# Swaps in a minibinder against a GntR-family regulator

The target is a GntR-family regulatory protein from Pseudomonadota.

Target sequence: MGTQFLQPRALCEAIADRVRERILCYDLKPGEAVNEGELAQAYGVSRTPVREALKLLHHEGLLTAHPRRGMTVTVLSEPQLAEAVQLHHLLCAYAHQHGVPSVAASWNSMLNRMLEMTERRLQLGYGPEFRHRLQAIPSQ

Starting binder: DDEKAEKYIKKLEKEAKKSGKKTKKAEILLRHFKEFLRYRAELGEDNEENFEDALDLYKDIIKNV

Backbone model:
Amino acid sequence: MGTQFLQPRALCEAIADRVRERILCYDLKPGEAVNEGELAQAYGVSRTPVREALKLLHHEGLLTAHPRRGMTVTVLSEPQLAEAVQLHHLLCAYAHQHGVPSVAASWNSMLNRMLEMTERRLQLGYGPEFRHRLQAIPSQ
Amino acid sequence: DDEKAEKYIKKLEKEAKKSGKKTKKAEILLRHFKEFLRYRAELGEDNEENFEDALDLYKDIIKNV
Repeated sequence: MGTQFLQPRALCEAIADRVRERILCYDLKPGEAVNEGELAQAYGVSRTPVREALKLLHHEGLLTAHPRRGMTVTVLSEPQLAEAVQLHHLLCAYAHQHGVPSVAASWNSMLNRMLEMTERRLQLGYGPEFRHRLQAIPSQ
Repeated sequence: DDEKAEKYIKKLEKEAKKSGKKTKKAEILLRHFKEFLRYRAELGEDNEENFEDALDLYKDIIKNV
């Protein structure tokens, strides 16, 4: 119970949420370096929760790790974006077959998690206007 | 736990083979479900119930691919 009393996980998640929003709104643009020290200074925290937050974003695919450059905002290729569109379309088509998307928590949670992950990837690739583009993409 | 993810990845591959579907959409679906399971395992979110739910979701979607 020792270090849990500092609640470093909650702080780490809060930092990740803030950085994620900056990535998805292009405050931090694809290819841009993300610096631990600068974030720690800006947020008034130590480097440790910042480092853990960046690891979370790396696992989400929003940051790419480099051996000597550290972390940069992921750059998605045209084929990767095309695949994300195809996946999003498949998931949306499935959701529509099952009616209004307010169904059982655990099963809906899995579909929603995959949709969320796919939508983040699309927003990263197309920028903040991706939702208007998704609405224009045929679900059939 | 990487072992759980690989167990369910093998189950996904079995279901893909059973479907007989070799379309581009089927390939995309399988690859992304495998990536999703690995991602959840790396986050420590490798509850077997969640992996079963993902497998069940894959089975339902592949029917109409």

Every structure and outcome here is a computational prediction, not a laboratory measurement.

## Design 1: L29I/I61S

How do L29I in binder helix 2 and I61S in helix 3 affect the starting design?

Result: The pair ranks far worse and is dropped. Originally, binder Leu29 rests on target Leu90, and binder Ile61 on target Tyr94. The variant cannot be placed reliably, so lost hydrophobic contact from the small, polar serine is only a possible cause.

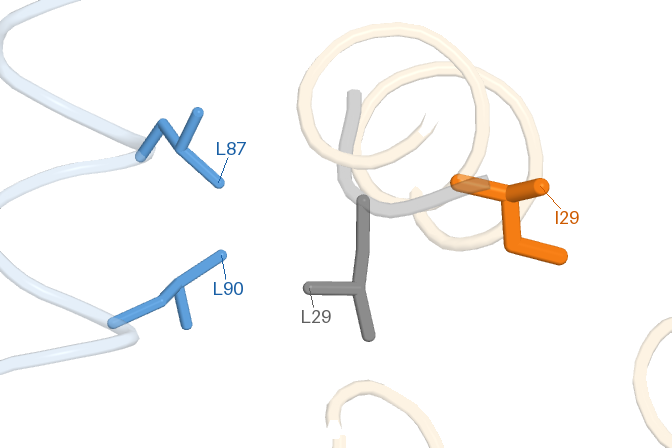
L29I overlaid on the earlier pose near target Leu87 and Leu90, with the old side chain gray, the new orange and target residues blue. Only one of the repeated predictions is pictured each time, with dashes for its possible hydrogen bonds; the text counts only contacts that most of the models share.

## Design 2: L57H/D60N

What follows from L57H/D60N in helix 3?

Result: These swaps are predicted to destabilize the complex greatly, so the start remains the working design. Binder Leu57 lies against target Tyr94, Met110 and Leu111, while binder Asp60 hydrogen-bonds to that tyrosine. No dependable pose emerges, but histidine may be too polar for this patch.

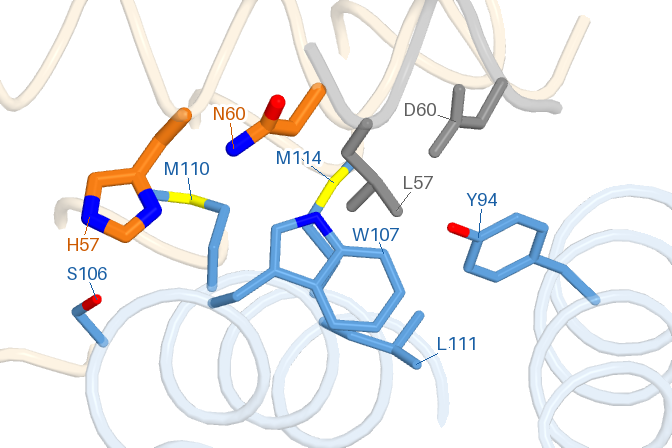
L57H/D60N overlaid on the earlier pose near target Tyr94, Trp107, Met110 and Leu111.

## Design 3: E35D/A54V

How does E35D in helix 2 fare with A54V in helix 3?

Result: It ranks better and becomes the working design. Binder Val54 keeps alanine's contact with target Met110 and offers more nonpolar surface. The shorter Asp35 loses a salt bridge to target Arg121, while helix 2 gains contacts around target Lys55, Leu56 and His59 and loosens at Leu90. Either swap could be responsible.

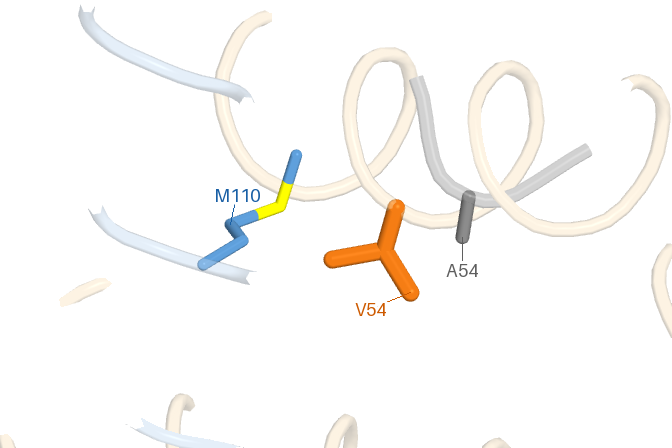
A54V beside target Met110.

## Design 4: L57V/V65E

What happens with L57V in helix 3 and V65E at the binder's C-terminus?

Result: The design ranks worse and is set aside. Binder Leu57 reaches target Tyr94, Trp107, Met110 and Met114; the shorter valine misses Trp107 and Met114. Charged Glu65 only grazes target Leu90, where valine sat snugly. Both swaps plausibly thin the hydrophobic interface.

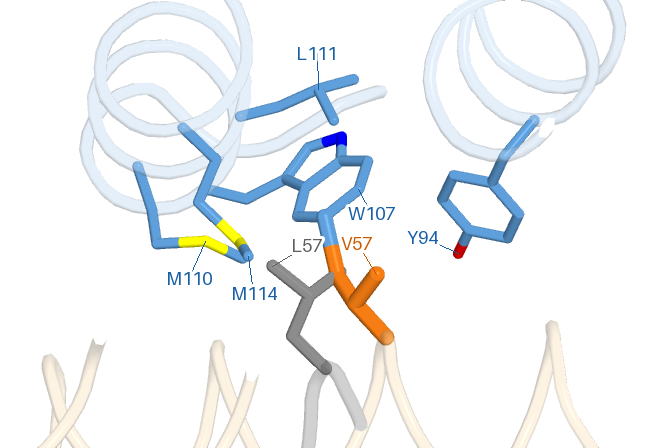
L57V among target Tyr94, Trp107, Met110, Leu111 and Met114.

## Design 5: H32R/Y39H

Where does H32R/Y39H, in helix 2, rank?

Result: Far worse than the working design, which stays. Binder His32 had hydrogen-bonded to target Arg121, and binder Tyr39 had met target Leu56, Glu60 and Met117. The new arginine might repel Arg121, but without a trustworthy pose this is conjecture.

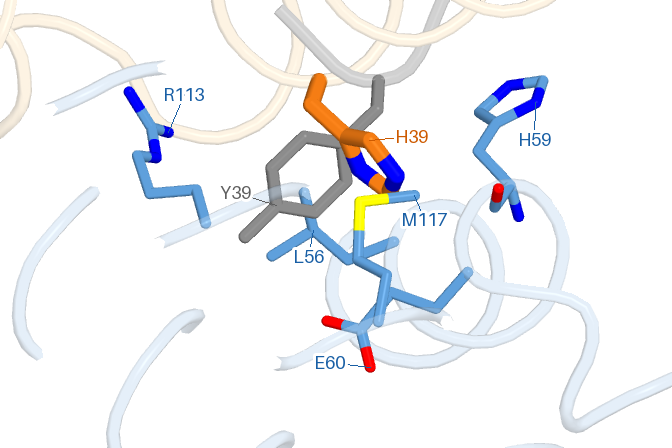
Y39H overlaid on the earlier pose near target Leu56, His59, Glu60 and Met117.

## Design 6: Y39F/V54W

What do Y39F in helix 2 and V54W in helix 3 do together?

Result: They are predicted to destabilize the complex and are not kept. Binder Phe39, lacking the hydroxyl, keeps target Glu60 but trades Leu56 and Met117 for His59. Binder Trp54 spans target Met110 and Met114, while binder Phe36 loses both, suggesting that the bulky indole displaces it.

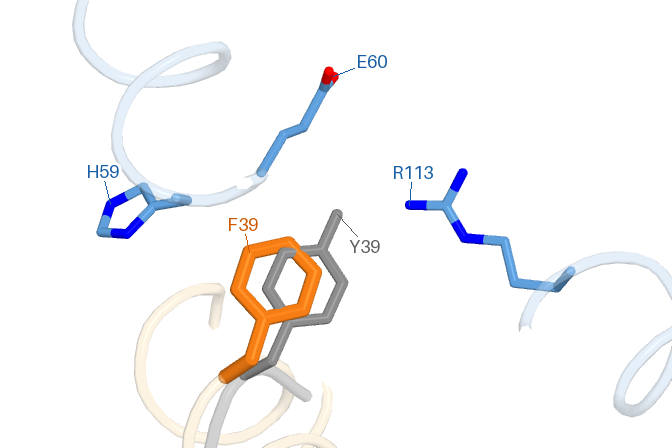
Y39F near target His59, Glu60 and Arg113, with the old binder overlaid on the new pose.

## Design 7: K25G/F36L

How does helix 2 take K25G/F36L?

Result: This design ranks far worse and is discarded. Binder Phe36 nestles among target Met110, Met114 and Met117, whereas leucine merely brushes the first two. Binder position 25 remains peripheral. Losing the ring probably matters, though glycine may also weaken the helix.

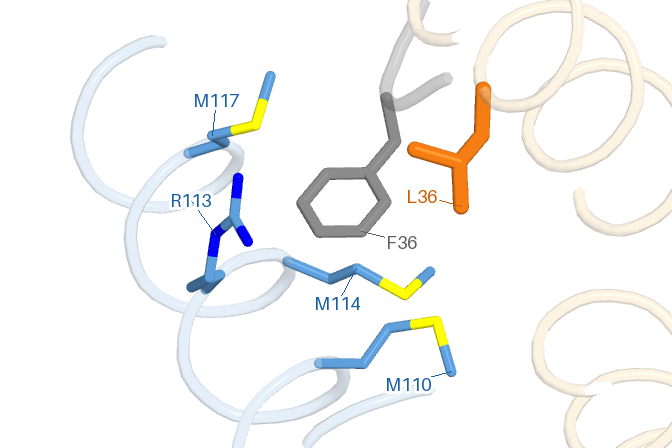
F36L facing target Met110, Arg113, Met114 and Met117.

## Design 8: K25Y/L57I

What comes of K25Y in helix 2 with L57I in helix 3?

Result: The pair ranks worse, leaving the working design unchanged. Binder Tyr25 settles against target Gln86, which lysine hardly reached. Binder Ile57 gains target Leu111 but loses Met110 and Met114, so a side chain branched nearer the backbone may fit less well.

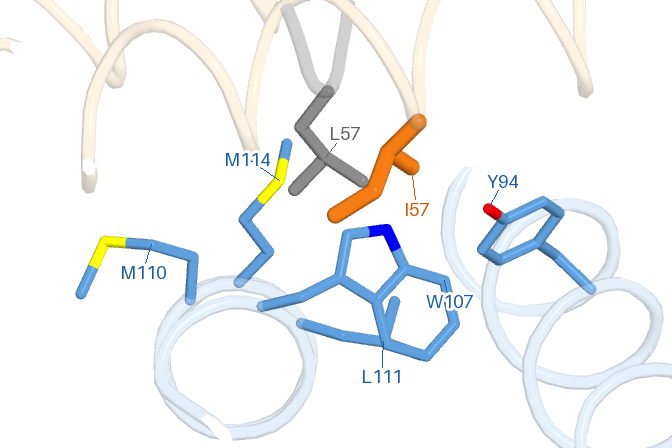
L57I among target Tyr94, Trp107, Met110, Leu111 and Met114.

## Design 9: E42T/V65I

What is the effect of E42T in helix 2 with V65I at the C-terminus?

Result: The swaps are predicted to stabilize the complex, and both carry forward. Binder Glu42 sat near the similarly negative target Glu52; neutral threonine still meets target Lys55 and Leu56. Binder Ile65 retains target Leu90. Relief of repulsion is a reasonable explanation, although the larger isoleucine may contribute.

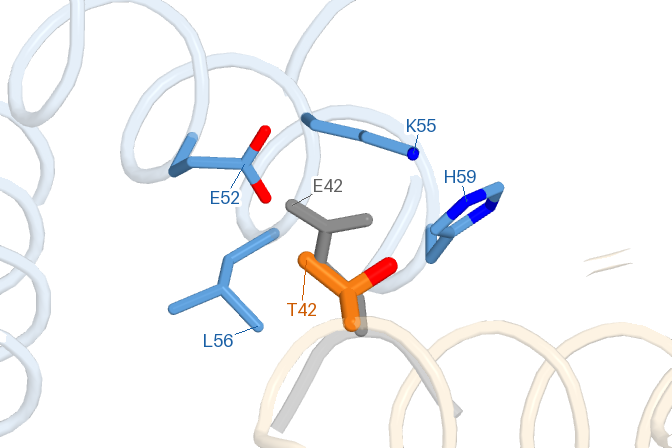
E42T near target Glu52, Lys55, Leu56 and His59.

## Design 10: R40A/L43I

How does R40A/L43I, late in helix 2, compare?

Result: It ranks far worse and is dropped. Binder Ala40 removes a positive charge near target Arg113 but makes no lasting contact. Binder Leu43 had fitted against target Glu13 and Leu56, with a backbone hydrogen bond to Arg9; isoleucine makes only glancing contacts. That loss may outweigh any charge relief.

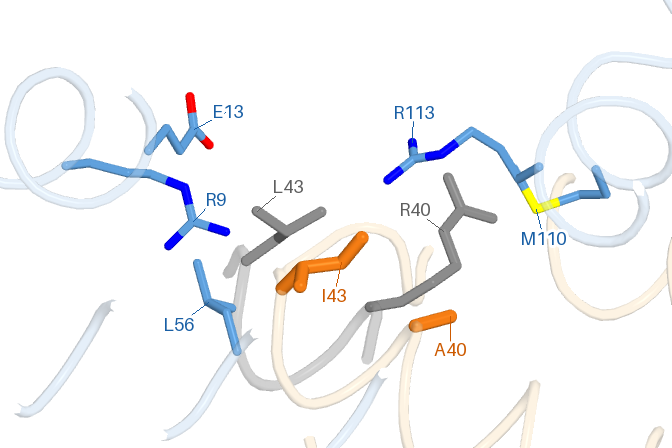
R40A/L43I with target Arg9, Glu13, Leu56, Met110 and Arg113.

## Design 11: L43A/I61L

What about L43A in helix 2 with I61L in helix 3?

Result: A large destabilization is predicted, and neither swap stays. Alanine is probably too short to replace binder Leu43 against target Glu13 and Leu56, while I61L reshapes a side chain that met target Tyr94. The variant's placement is too uncertain to confirm either effect.

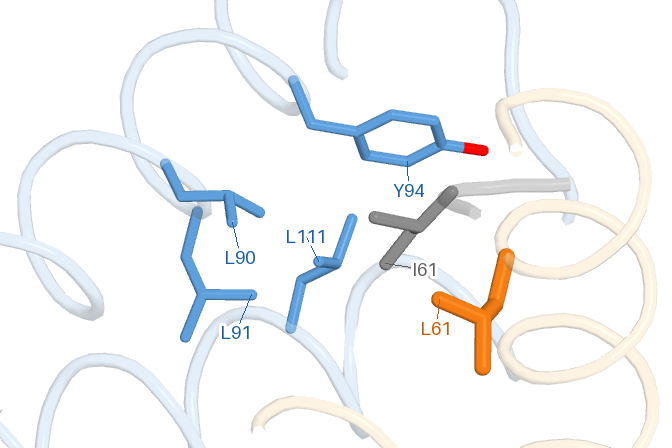
I61L overlaid on the earlier pose near target Leu90, Leu91, Tyr94 and Leu111.

## Design 12: D1S/H32F

How do D1S at the N-terminus and H32F in helix 2 fare?

Result: They rank better and join the working design. Binder His32 touched target Leu87 and Met114; phenylalanine extends to Leu91, Met117, Thr118 and Arg121 as well. Binder Asp35 also gains a salt bridge to Arg121. Position 1 has no persistent contact either way, so filling this largely nonpolar pocket is the likelier cause.

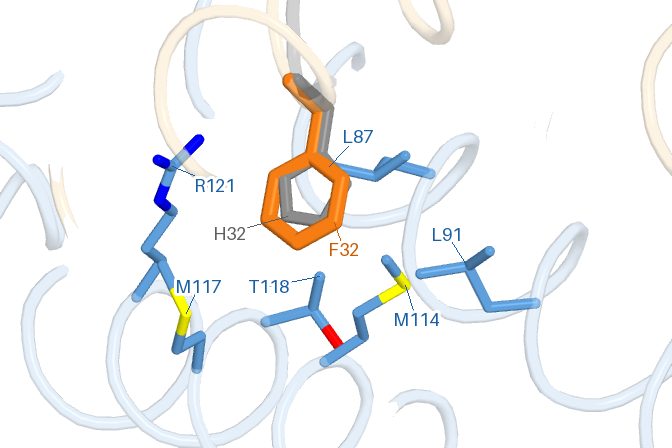
H32F among target Leu87, Leu91, Met114, Met117, Thr118 and Arg121.

## Design 13: R31Y/F32E

What do the adjacent helix 2 swaps R31Y/F32E change?

Result: The ranking is about the same, and neither is adopted. Binder Tyr31 gives up arginine's salt bridge to target Glu83. Binder Glu32 keeps target Leu87 and, despite losing most of the ring's contacts, takes over the salt bridge to target Arg121 from binder Asp35. That may compensate partly, but the contacts do not fully explain the tie.

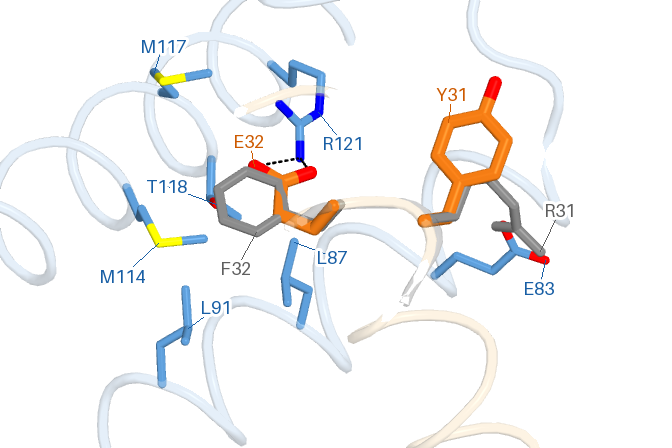
R31Y/F32E near target Glu83, Leu87, Met114 and Arg121.

## Design 14: R38E/I65L

Where does R38E in helix 2 rank when paired with C-terminal I65L?

Result: Roughly level with the working design, which is retained. Binder position 38 still meets target His59 despite the reversed charge, and binder Leu65 still meets target Leu90. Both positions appear to allow some variation.

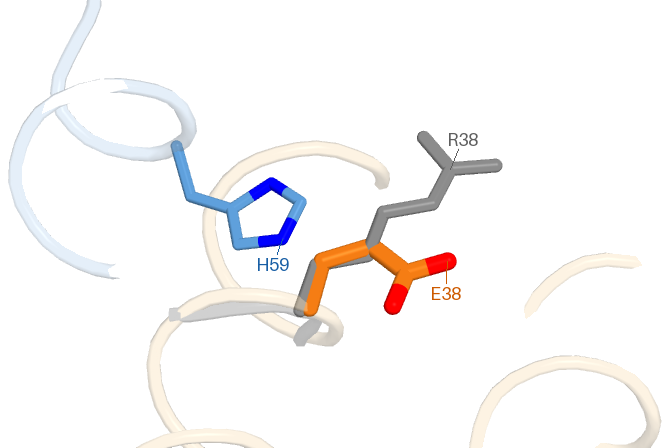
R38E beside target His59.

## Design 15: R40K/L43A

How does the complex respond to R40K/L43A in helix 2?

Result: The pair is predicted to destabilize it greatly and is discarded. The binder docks differently: its position 40 moves from near target Arg113 to Tyr94 and Trp107, and its Ala43 only skims target Ser106. Losing leucine's hold on target Glu13 and Leu56 may permit the shift.

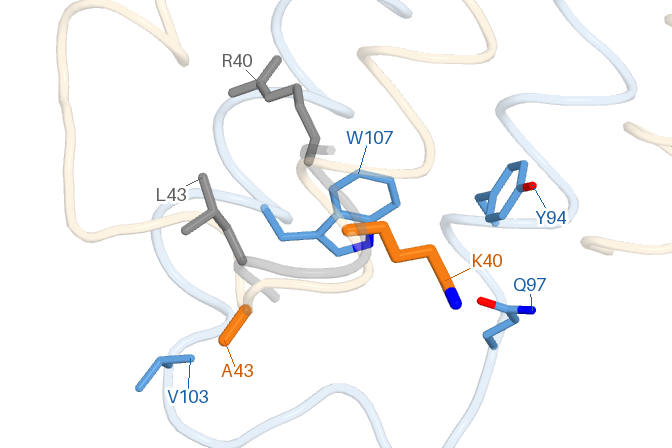
R40K/L43A near target Tyr94, Gln97, Val103 and Trp107, with the old binder overlaid on the new pose.

## Design 16: L43E/I61L

What follows from L43E in helix 2 with I61L in helix 3?

Result: The design ranks far worse and is not kept. In its altered pose, binder position 43 leaves target Glu13 and Leu56, and position 61 leaves target Tyr94. Glutamate could be repelled by Glu13, though I61L may share the blame.

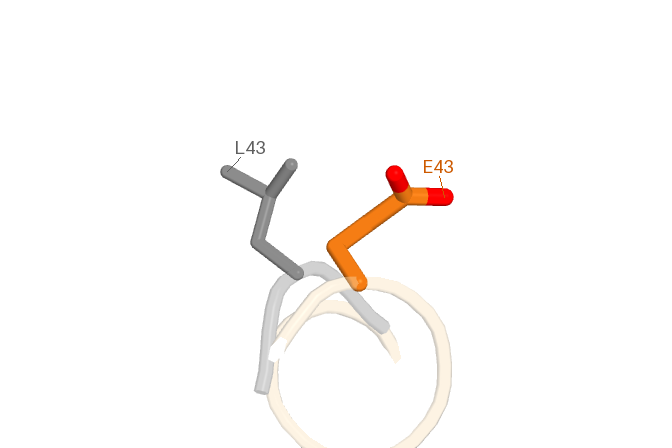
L43E with the old binder overlaid on the new pose and no target residue close enough to draw.

## What this target wants from a binder

The best is Design 12, which carries D1S/H32F/E35D/E42T/A54V/V65I and ranks far better than the start, with a confidently predicted interface.

Final binder: SDEKAEKYIKKLEKEAKKSGKKTKKAEILLRFFKDFLRYRATLGEDNEENFEDVLDLYKDIIKNI

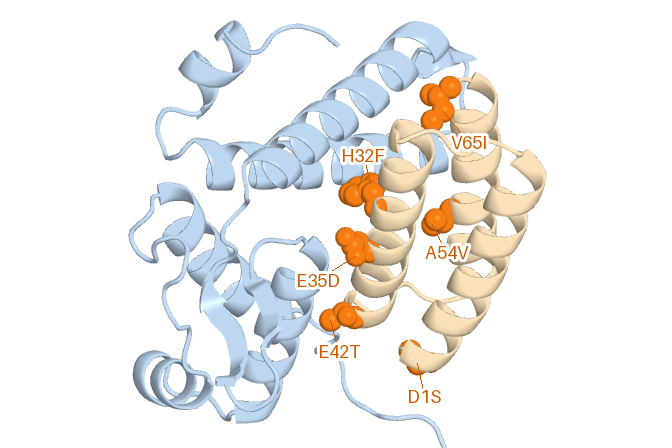
The final complex, with the target pale blue, the binder pale orange and side chains changed from the start as orange spheres.

Because swaps come in pairs, preferences at single positions are inferences. The predictions favor a hydrophobic core: binder Phe36 against target Met110, Met114 and Met117, and binder Leu57 against target Tyr94, Trp107 and nearby methionines. Binder Val54, Ile61 and an aliphatic residue at 65 extend this surface. At binder position 32, phenylalanine fills the pocket by target Leu87, though glutamate paired with target Arg121 ranks similarly alongside R31Y.

Further along binder helix 2, the predictions favor Tyr39, neutral Thr42 and Leu43 around target Leu56. Salt bridges from binder Arg31, Asp35 and Glu45 reach target Glu83, Arg121 and Arg113, respectively.

The predictions disfavor designs that replace binder Tyr39, Leu43, Leu57 or Ile61, even conservatively, as well as those that shrink Phe36 or introduce arginine at 32, tryptophan at 54 or glutamate at 65.